# Side-chain changes in a minibinder against a Marinitoga archease

A phenylalanine stood out on one helix of the target, an archease domain-containing protein from Marinitoga, offering an aromatic ring among aspartates and asparagines.

Target sequence: MSKELNHSADIMFELKGENIVEITEDLFDAFNKVFNPIVGGMEREYIYNINSKEIDDIIFDIGNYSLNKVYEGLFPSKVEIIQKNLKIYFSKIINLKNNIEIKAVAYPKIIQNENNILLRIIFDI

Starting binder sequence: SEIAMLRDEIAFLTMRIRTQEDNYVEKMARFARELAEAPPGDGPERSRILSDRAHFIENHHETMTKLHRRKARAEAELAAALAAQ

Computed backbone of the complex, before any changes:
Amino acid sequence: MSKELNHSADIMFELKGENIVEITEDLFDAFNKVFNPIVGGMEREYIYNINSKEIDDIIFDIGNYSLNKVYEGLFPSKVEIIQKNLKIYFSKIINLKNNIEIKAVAYPKIIQNENNILLRIIFDI
Amino acid sequence: SEIAMLRDEIAFLTMRIRTQEDNYVEKMARFARELAEAPPGDGPERSRILSDRAHFIENHHETMTKLHRRKARAEAELAAALAAQ
Repeated sequence: MSKELNHSADIMFELKGENIVEITEDLFDAFNKVFNPIVGGMEREYIYNINSKEIDDIIFDIGNYSLNKVYEGLFPSKVEIIQKNLKIYFSKIINLKNNIEIKAVAYPKIIQNENNILLRIIFDI
Repeated sequence: SEIAMLRDEIAFLTMRIRTQEDNYVEKMARFARELAEAPPGDGPERSRILSDRAHFIENHHETMTKLHRRKARAEAELAAALAAQ
């Protein structure tokens, strides 16, 4: 009997923005596209200090923290900056329409870091 | 405090390094299974799996290099902060 190989290609996105808040919003948009969630109210906040960190480090940390929270039933839905802290809001997950298992967010690669920031991220399946 | 923040960062990076190592082992086992299940010979399916594995290995090494460098920096900053007390 032949077996269909379930070869899941890693999922790649480009994140674009003028600042870390916009890049993080694009990260959360990528999460939305992958998981296709139905969310309820905001239930949890997370404070991330960005002092002395590069943008790829920040997105790596926030991406993997947020991924763990998705599997705990919380979805990253909003971000704002207060001085040198990103404040990330998580909403309760009512349902994930897509059944996909993401193992990790790979370290982002900086494509452009001038007028507009462009990062490439990969979700490891 | 600065010391508390550095300790939290070191703990986070230590956990990420361990998680990355565990994910590497699991993913390599999956690639091996996929290669064993693919049609024999040099076909497009086997070629894609090998290409994906190569990219994964490269990304893993880059990630581990960055995580260890970040952890070493945080440890040095912590040592300096403790010495300044």

That residue was F60. Its helix also carried D56, D57, D61 and N64, and the site extended over neighbouring strands and loops, including Y107 and an N-terminal stretch around H7. The 85-residue minibinder lay across this surface with two helices. All structures and binding outcomes here were predicted by computer, and none was measured. Each candidate was made from the best design so far, the current lead, and compared with it.

## F12->V and R70->A

Binder F12, on the first helix, rested against target D61. Binder R70, on the second, formed a salt bridge to the same aspartate, leaned on D57 and hydrogen-bonded to Y107. The prediction was that F12->V with R70->A greatly weakened binding. No reliable bound arrangement emerged. Both mutations shortened side chains that reached D61, so either or both could have been responsible.

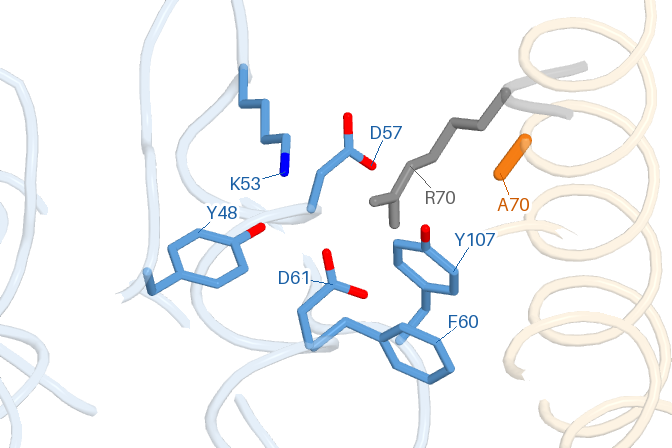
R70->A, with the old side chain in gray, the new one in orange, and target residues including D57, D61 and Y107 in blue. Only one of the repeated predictions is pictured each time, with dashes for its possible hydrogen bonds; the description keeps to bonds found in a majority of the models.

## N59->Y and R70->K

On the second helix, N59 only grazed target K109 and I122, while R70 engaged D57, D61 and Y107. The variant with N59->Y and R70->K was dropped, being predicted to bind far worse. It could not be placed on the target with confidence. Lysine keeps the charge but may have lacked arginine's reach and hydrogen-bonding geometry, although the bulky tyrosine could also have interfered.

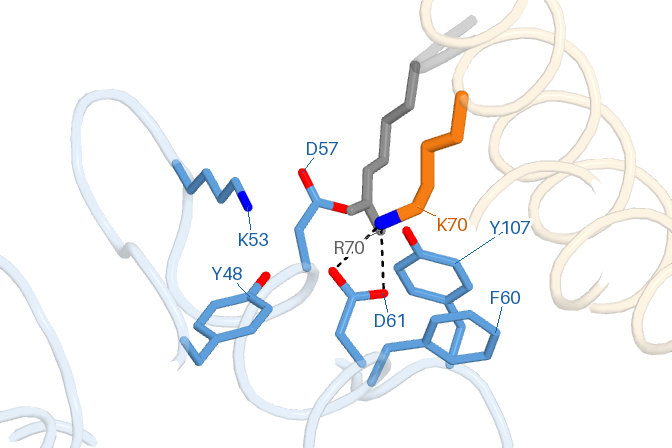
R70->K beside target D57, F60, D61 and Y107.

## R16->Q

Binder R16, on the first helix, lay against target N64 and hydrogen-bonded to it. With R16->Q, predicted affinity was higher, and this candidate became the current lead.

The glutamine packed against both F60 and N64. Elsewhere, binder T63 and R30 gained hydrogen bonds to the backbones of target Y107 and H7, respectively, and binder N23 traded the K103 backbone for D124. A shorter, neutral side chain probably fitted better beside the aromatic ring and let the helices settle.

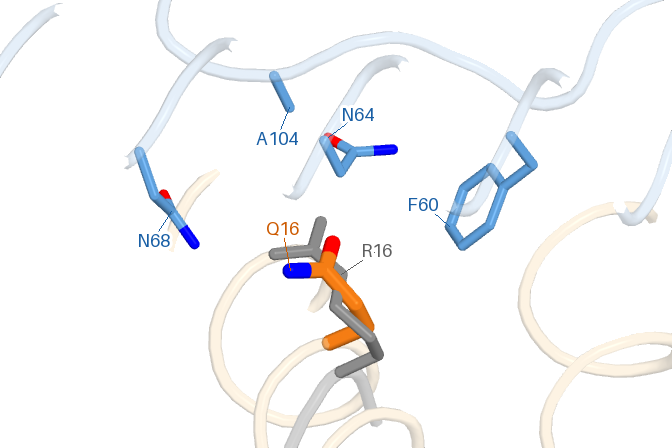
R16->Q with target F60, N64, N68 and A104.

## K66->R

K66, on the binder's second helix, paired with target D56 and rested on Y107. Relative to the current lead, K66->R made an equivalent binder in the prediction and was not kept. Arginine preserved both contacts and added a salt bridge to D57, while binder R30 lost its bond to H7. Lysine apparently already supplied the charge this acidic patch needed.

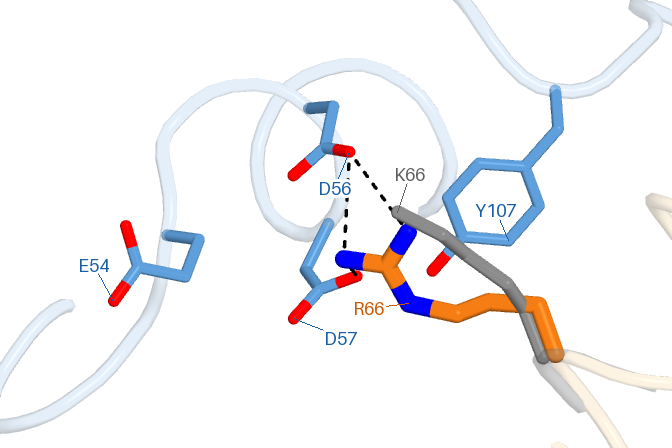
K66->R near target D56, D57 and Y107.

## K27->Y

Binder K27, on the first helix, formed a salt bridge with target D10. With K27->Y, computed binding deteriorated sharply.

The tyrosine hydrogen-bonded to D10 and the I125 backbone and packed against D10, D124 and I125. However, the charge pair was gone, as were the bonds from binder R30 and T63 to the target backbone. A cation probably suited this acidic spot by the target's C-terminus, and the ring may also have nudged the binder out of position.

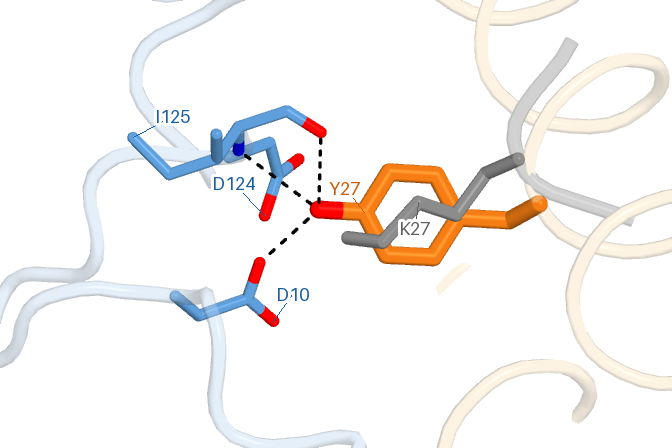
K27->Y among target D10, D124 and I125.

## E34->N and R48->D

Both residues met target S8: E34 packed against it from the first helix, and R48 hydrogen-bonded to it from the second. Evaluated together, E34->N and R48->D gave a binder predicted to be about as tight as the current lead, which stayed. Binder N34 bonded to the backbone of target N6, D48 had no lasting partner, and R30 let go of H7. The gain and losses may have cancelled, or all been small.

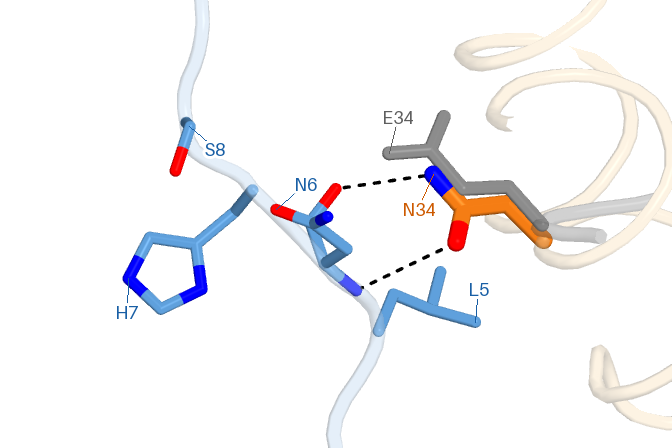
E34->N alongside target L5, N6, H7 and S8.

## L67->Y

L67, on the binder's second helix, sat against the rings of target F60 and Y107. The computed expectation for L67->Y was much weaker binding. There was no dependable complex to inspect, but the likeliest reading was that a long, rigid, hydroxyl-tipped side chain did not fit the space leucine had filled.

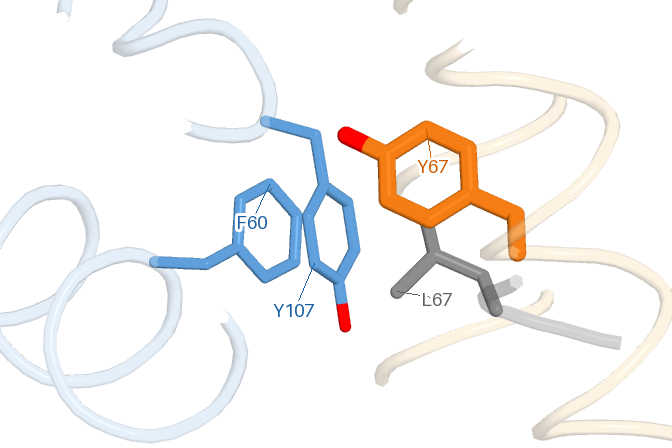
L67->Y with target F60 and Y107.

## E26->G

Binder E26, on the first helix, made a salt bridge to target K103. The E26->G variant brought no predicted gain or loss and was set aside. The bridge disappeared, along with the bond from binder R30 to H7, while binder N23 came to rest on target A104. The ion pair was probably worth little, as is common when water competes for both charges.

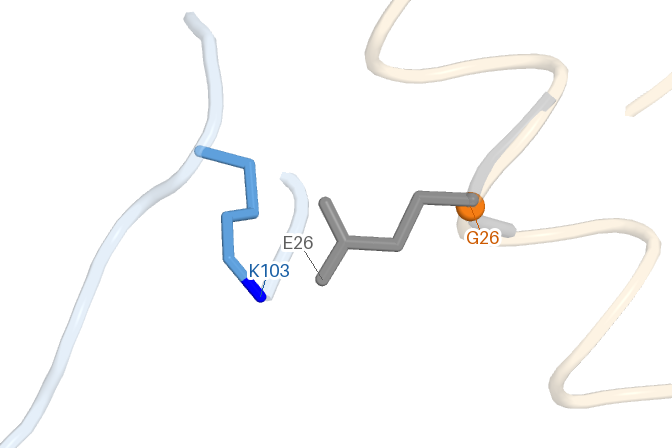
E26->G opposite target K103.

## Q20->H

Q20, a helical turn beyond binder Q16, only brushed target F60, N64, A104 and V105. Modelled affinity for Q20->H was higher than for the current lead, so it was carried forward with R16->Q. Histidine packed against F60, suggesting that a flat ring met the phenylalanine better than a flexible amide had. Binder R30 lost its bond to H7 here too, so that bond looked dispensable.

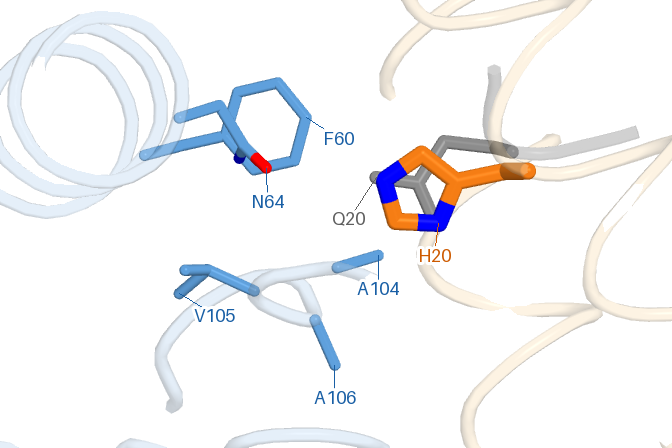
Q20->H near target F60, N64, A104 and V105.

## E34->M and R48->E

In the current lead, binder E34 had no persistent target contact and R48 just skimmed target H7. Against that lead, E34->M with R48->E made a comparable binder by prediction, and neither was retained. Methionine scarcely reached S8, and glutamate found no steady partner. Even a charge reversal was tolerated, presumably because position 48 was so loosely engaged.

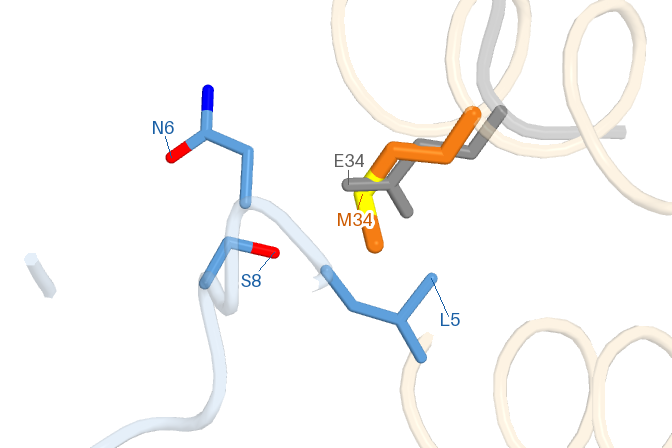
E34->M beside target L5, N6 and S8.

## E45->L

E45, near the start of the binder's second helix, had no stable contact with the target. With E45->L, predicted binding remained essentially unchanged, as did the lead. Leucine made no lasting contact either, so its hydrophobic surface apparently went unused.

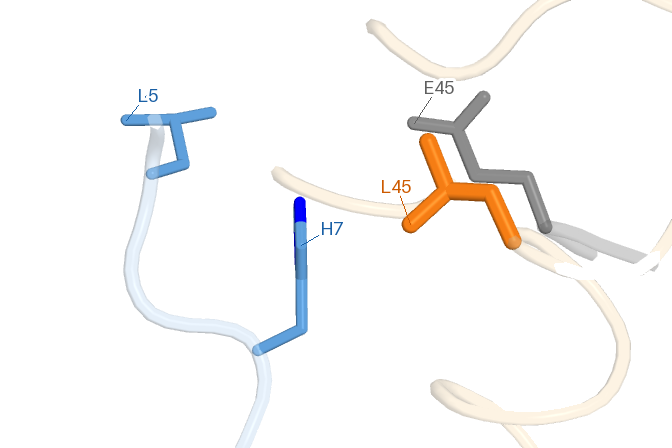
E45->L with target L5 and H7.

## E34->Q

Binder E34, late in the first helix, still had no regular partner. Taken alone, E34->Q produced a binder expected to hold about as tightly as the current lead, and it was not adopted. The glutamine was likewise unengaged, suggesting that the charge here mattered little.

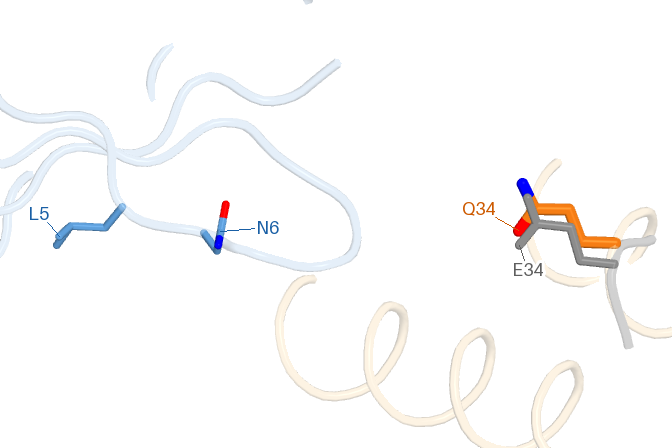
E34->Q near target L5 and N6.

## E26->D

Binder E26 was still paired with target K103. The forecast for E26->D was that binding stayed about the same, so glutamate remained. Aspartate, a methylene shorter, lost the salt bridge. As with glycine, this argued that the pair contributed little.

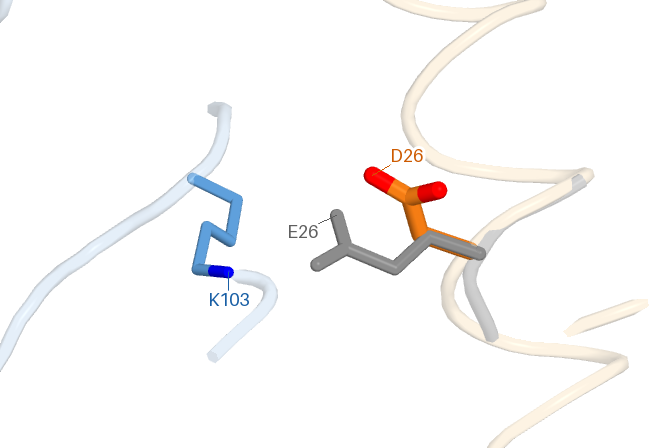
E26->D opposite target K103.

## A38->W

A38 lay in the loop between the binder's helices, without a consistent target contact. The A38->W variant was predicted to be neither better nor worse and was left behind. Tryptophan found no steady partner, probably because it lay outside the main interface. Binder K27 and F31 picked up packing against target S8, to no evident benefit.

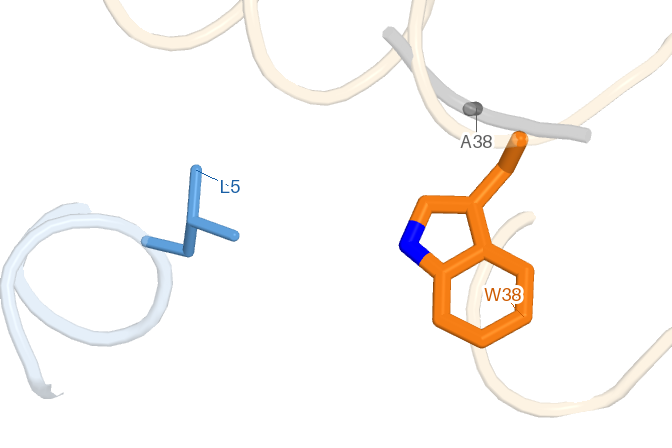
A38->W with target L5.

## R48->Q

Binder R48 made only glancing contact with target H7. For R48->Q, computed affinity was similar to that of the current lead, which was retained. Glutamine had no sustained contact, in keeping with the acidic replacements tried earlier, and the arginine seemed to add little.

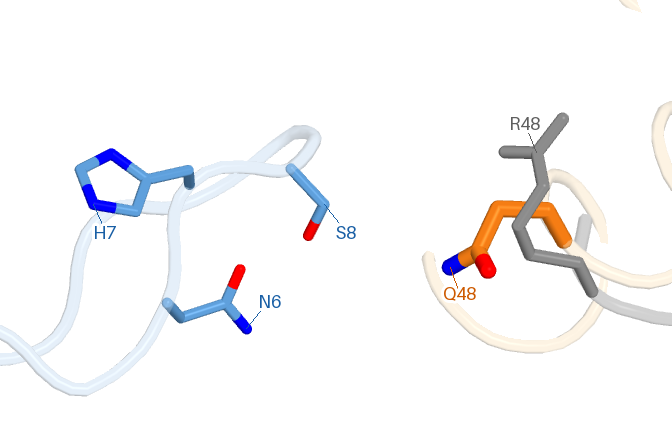
R48->Q beside target N6, H7 and S8.

## E37->Q and T63->I

E37, at the end of the first helix, had no steady target partner. T63, on the second, packed against target Y107 and hydrogen-bonded to its backbone. Relative to the current lead, E37->Q with T63->I made a far poorer binder in the prediction.

Q37 stayed unengaged, while isoleucine packed against target A106 and Y107 but had no hydroxyl for the backbone bond. Covering a backbone polar group without satisfying it is costly, which made T63->I the likelier cause, though it was not tried alone.

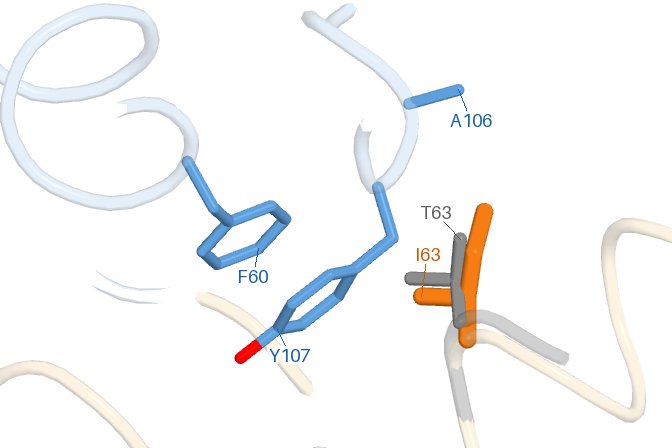
T63->I among target F60, A106 and Y107.

## F12->W and E45->Y

Binder F12 rested on target D61, while E45, toward the other end of the interface, had no lasting contact. With F12->W and E45->Y together, predicted binding improved, and both joined the current lead.

Tryptophan hydrogen-bonded to D61, as its indole NH allows, and spread across D61, N64 and Y65. Tyrosine packed against target L5 and H7, which leucine at this position had not done. Binder F31 also met H7, and N23 left D124 to pack against K103 and bond to its backbone. The larger rings plausibly extended the interface at both ends, but their contributions could not be separated.

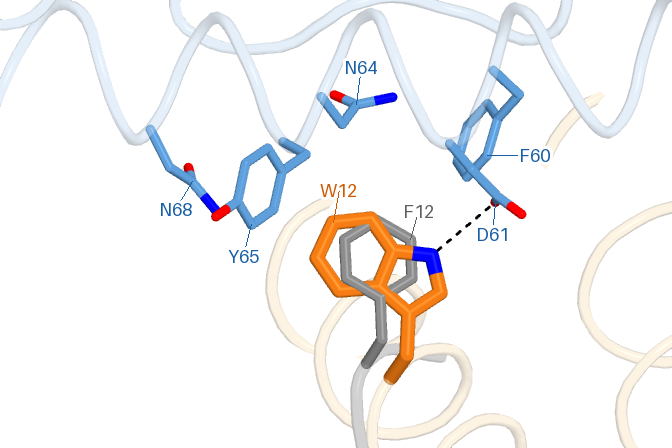
F12->W with target F60, D61, N64 and Y65.

## R30->Q and A38->S

R30, on the first helix, hydrogen-bonded to the backbone of target I125, and loop residue A38 had no regular contact. The combination of R30->Q and A38->S was modelled as binding about as tightly as the current lead and was not taken forward. Glutamine only brushed target S8, K103 and I125, serine grazed L5, and binder N23 switched its hydrogen bond back to D124. Neither the arginine's bond nor N23's choice of partner appeared decisive.

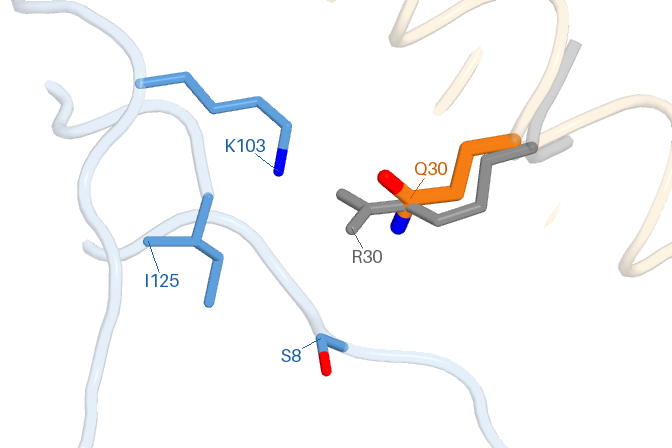
R30->Q near target S8, K103 and I125.

## E62->D and L67->P

On the second helix, E62 lightly touched target K109 and R120, and L67 lay against F60 and Y107. The prediction was that E62->D with L67->P weakened binding.

Aspartate had no steady contact, while proline still met both rings. Binder H20 gained a bond to the V105 backbone, T63 packed against A106 and K66 paired with D57, but F31, E34 and I49 lost interactions with target H7. Proline lacks a backbone NH and may have distorted the helix, shifting those distant contacts, although its effect was not isolated.

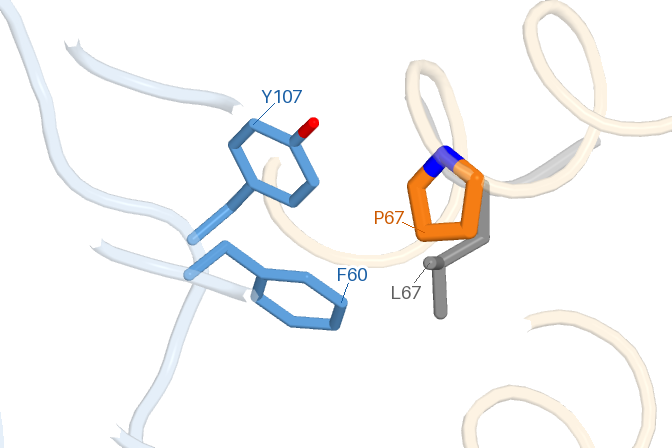
L67->P beside target F60 and Y107.

## The final design and what the target wants

The best design carried F12->W, R16->Q, Q20->H and E45->Y. It was predicted to bind far better than the start, with a confidently modelled interface.

Final sequence: SEIAMLRDEIAWLTMQIRTHEDNYVEKMARFARELAEAPPGDGPYRSRILSDRAHFIENHHETMTKLHRRKARAEAELAAALAAQ

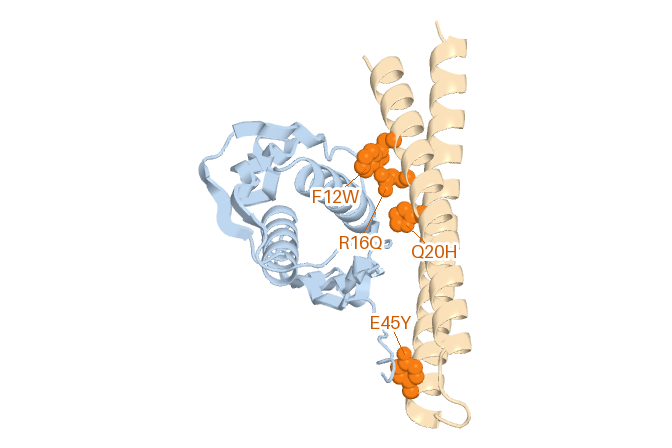
The whole final complex, with the target in pale blue, the binder in pale orange and side chains that differ from the start as orange spheres.

The predictions favored a close fit around target F60 and Y107. On the binder, that meant a neutral amide at 16, a compact ring at 20, leucine at 67 against both aromatics, and threonine at 63 bonding to the Y107 backbone. They also favored cations facing the target's acids: lysine at 27 for D10, lysine or arginine at 66 for D56, and probably arginine specifically at 70 for D61. Tryptophan at 12, over target D61, N64 and Y65, and tyrosine at 45, against L5 and H7, were favored as a pair.

Binder positions 26, 30, 34, 38 and 48 tolerated the replacements tried. The clearest changes to avoid, according to the predictions, were tyrosine at 27 or 67. On the less direct evidence of paired mutations, they also argued against giving up the arginine at 70, removing the hydroxyl at 63 or putting proline into the helix at 67.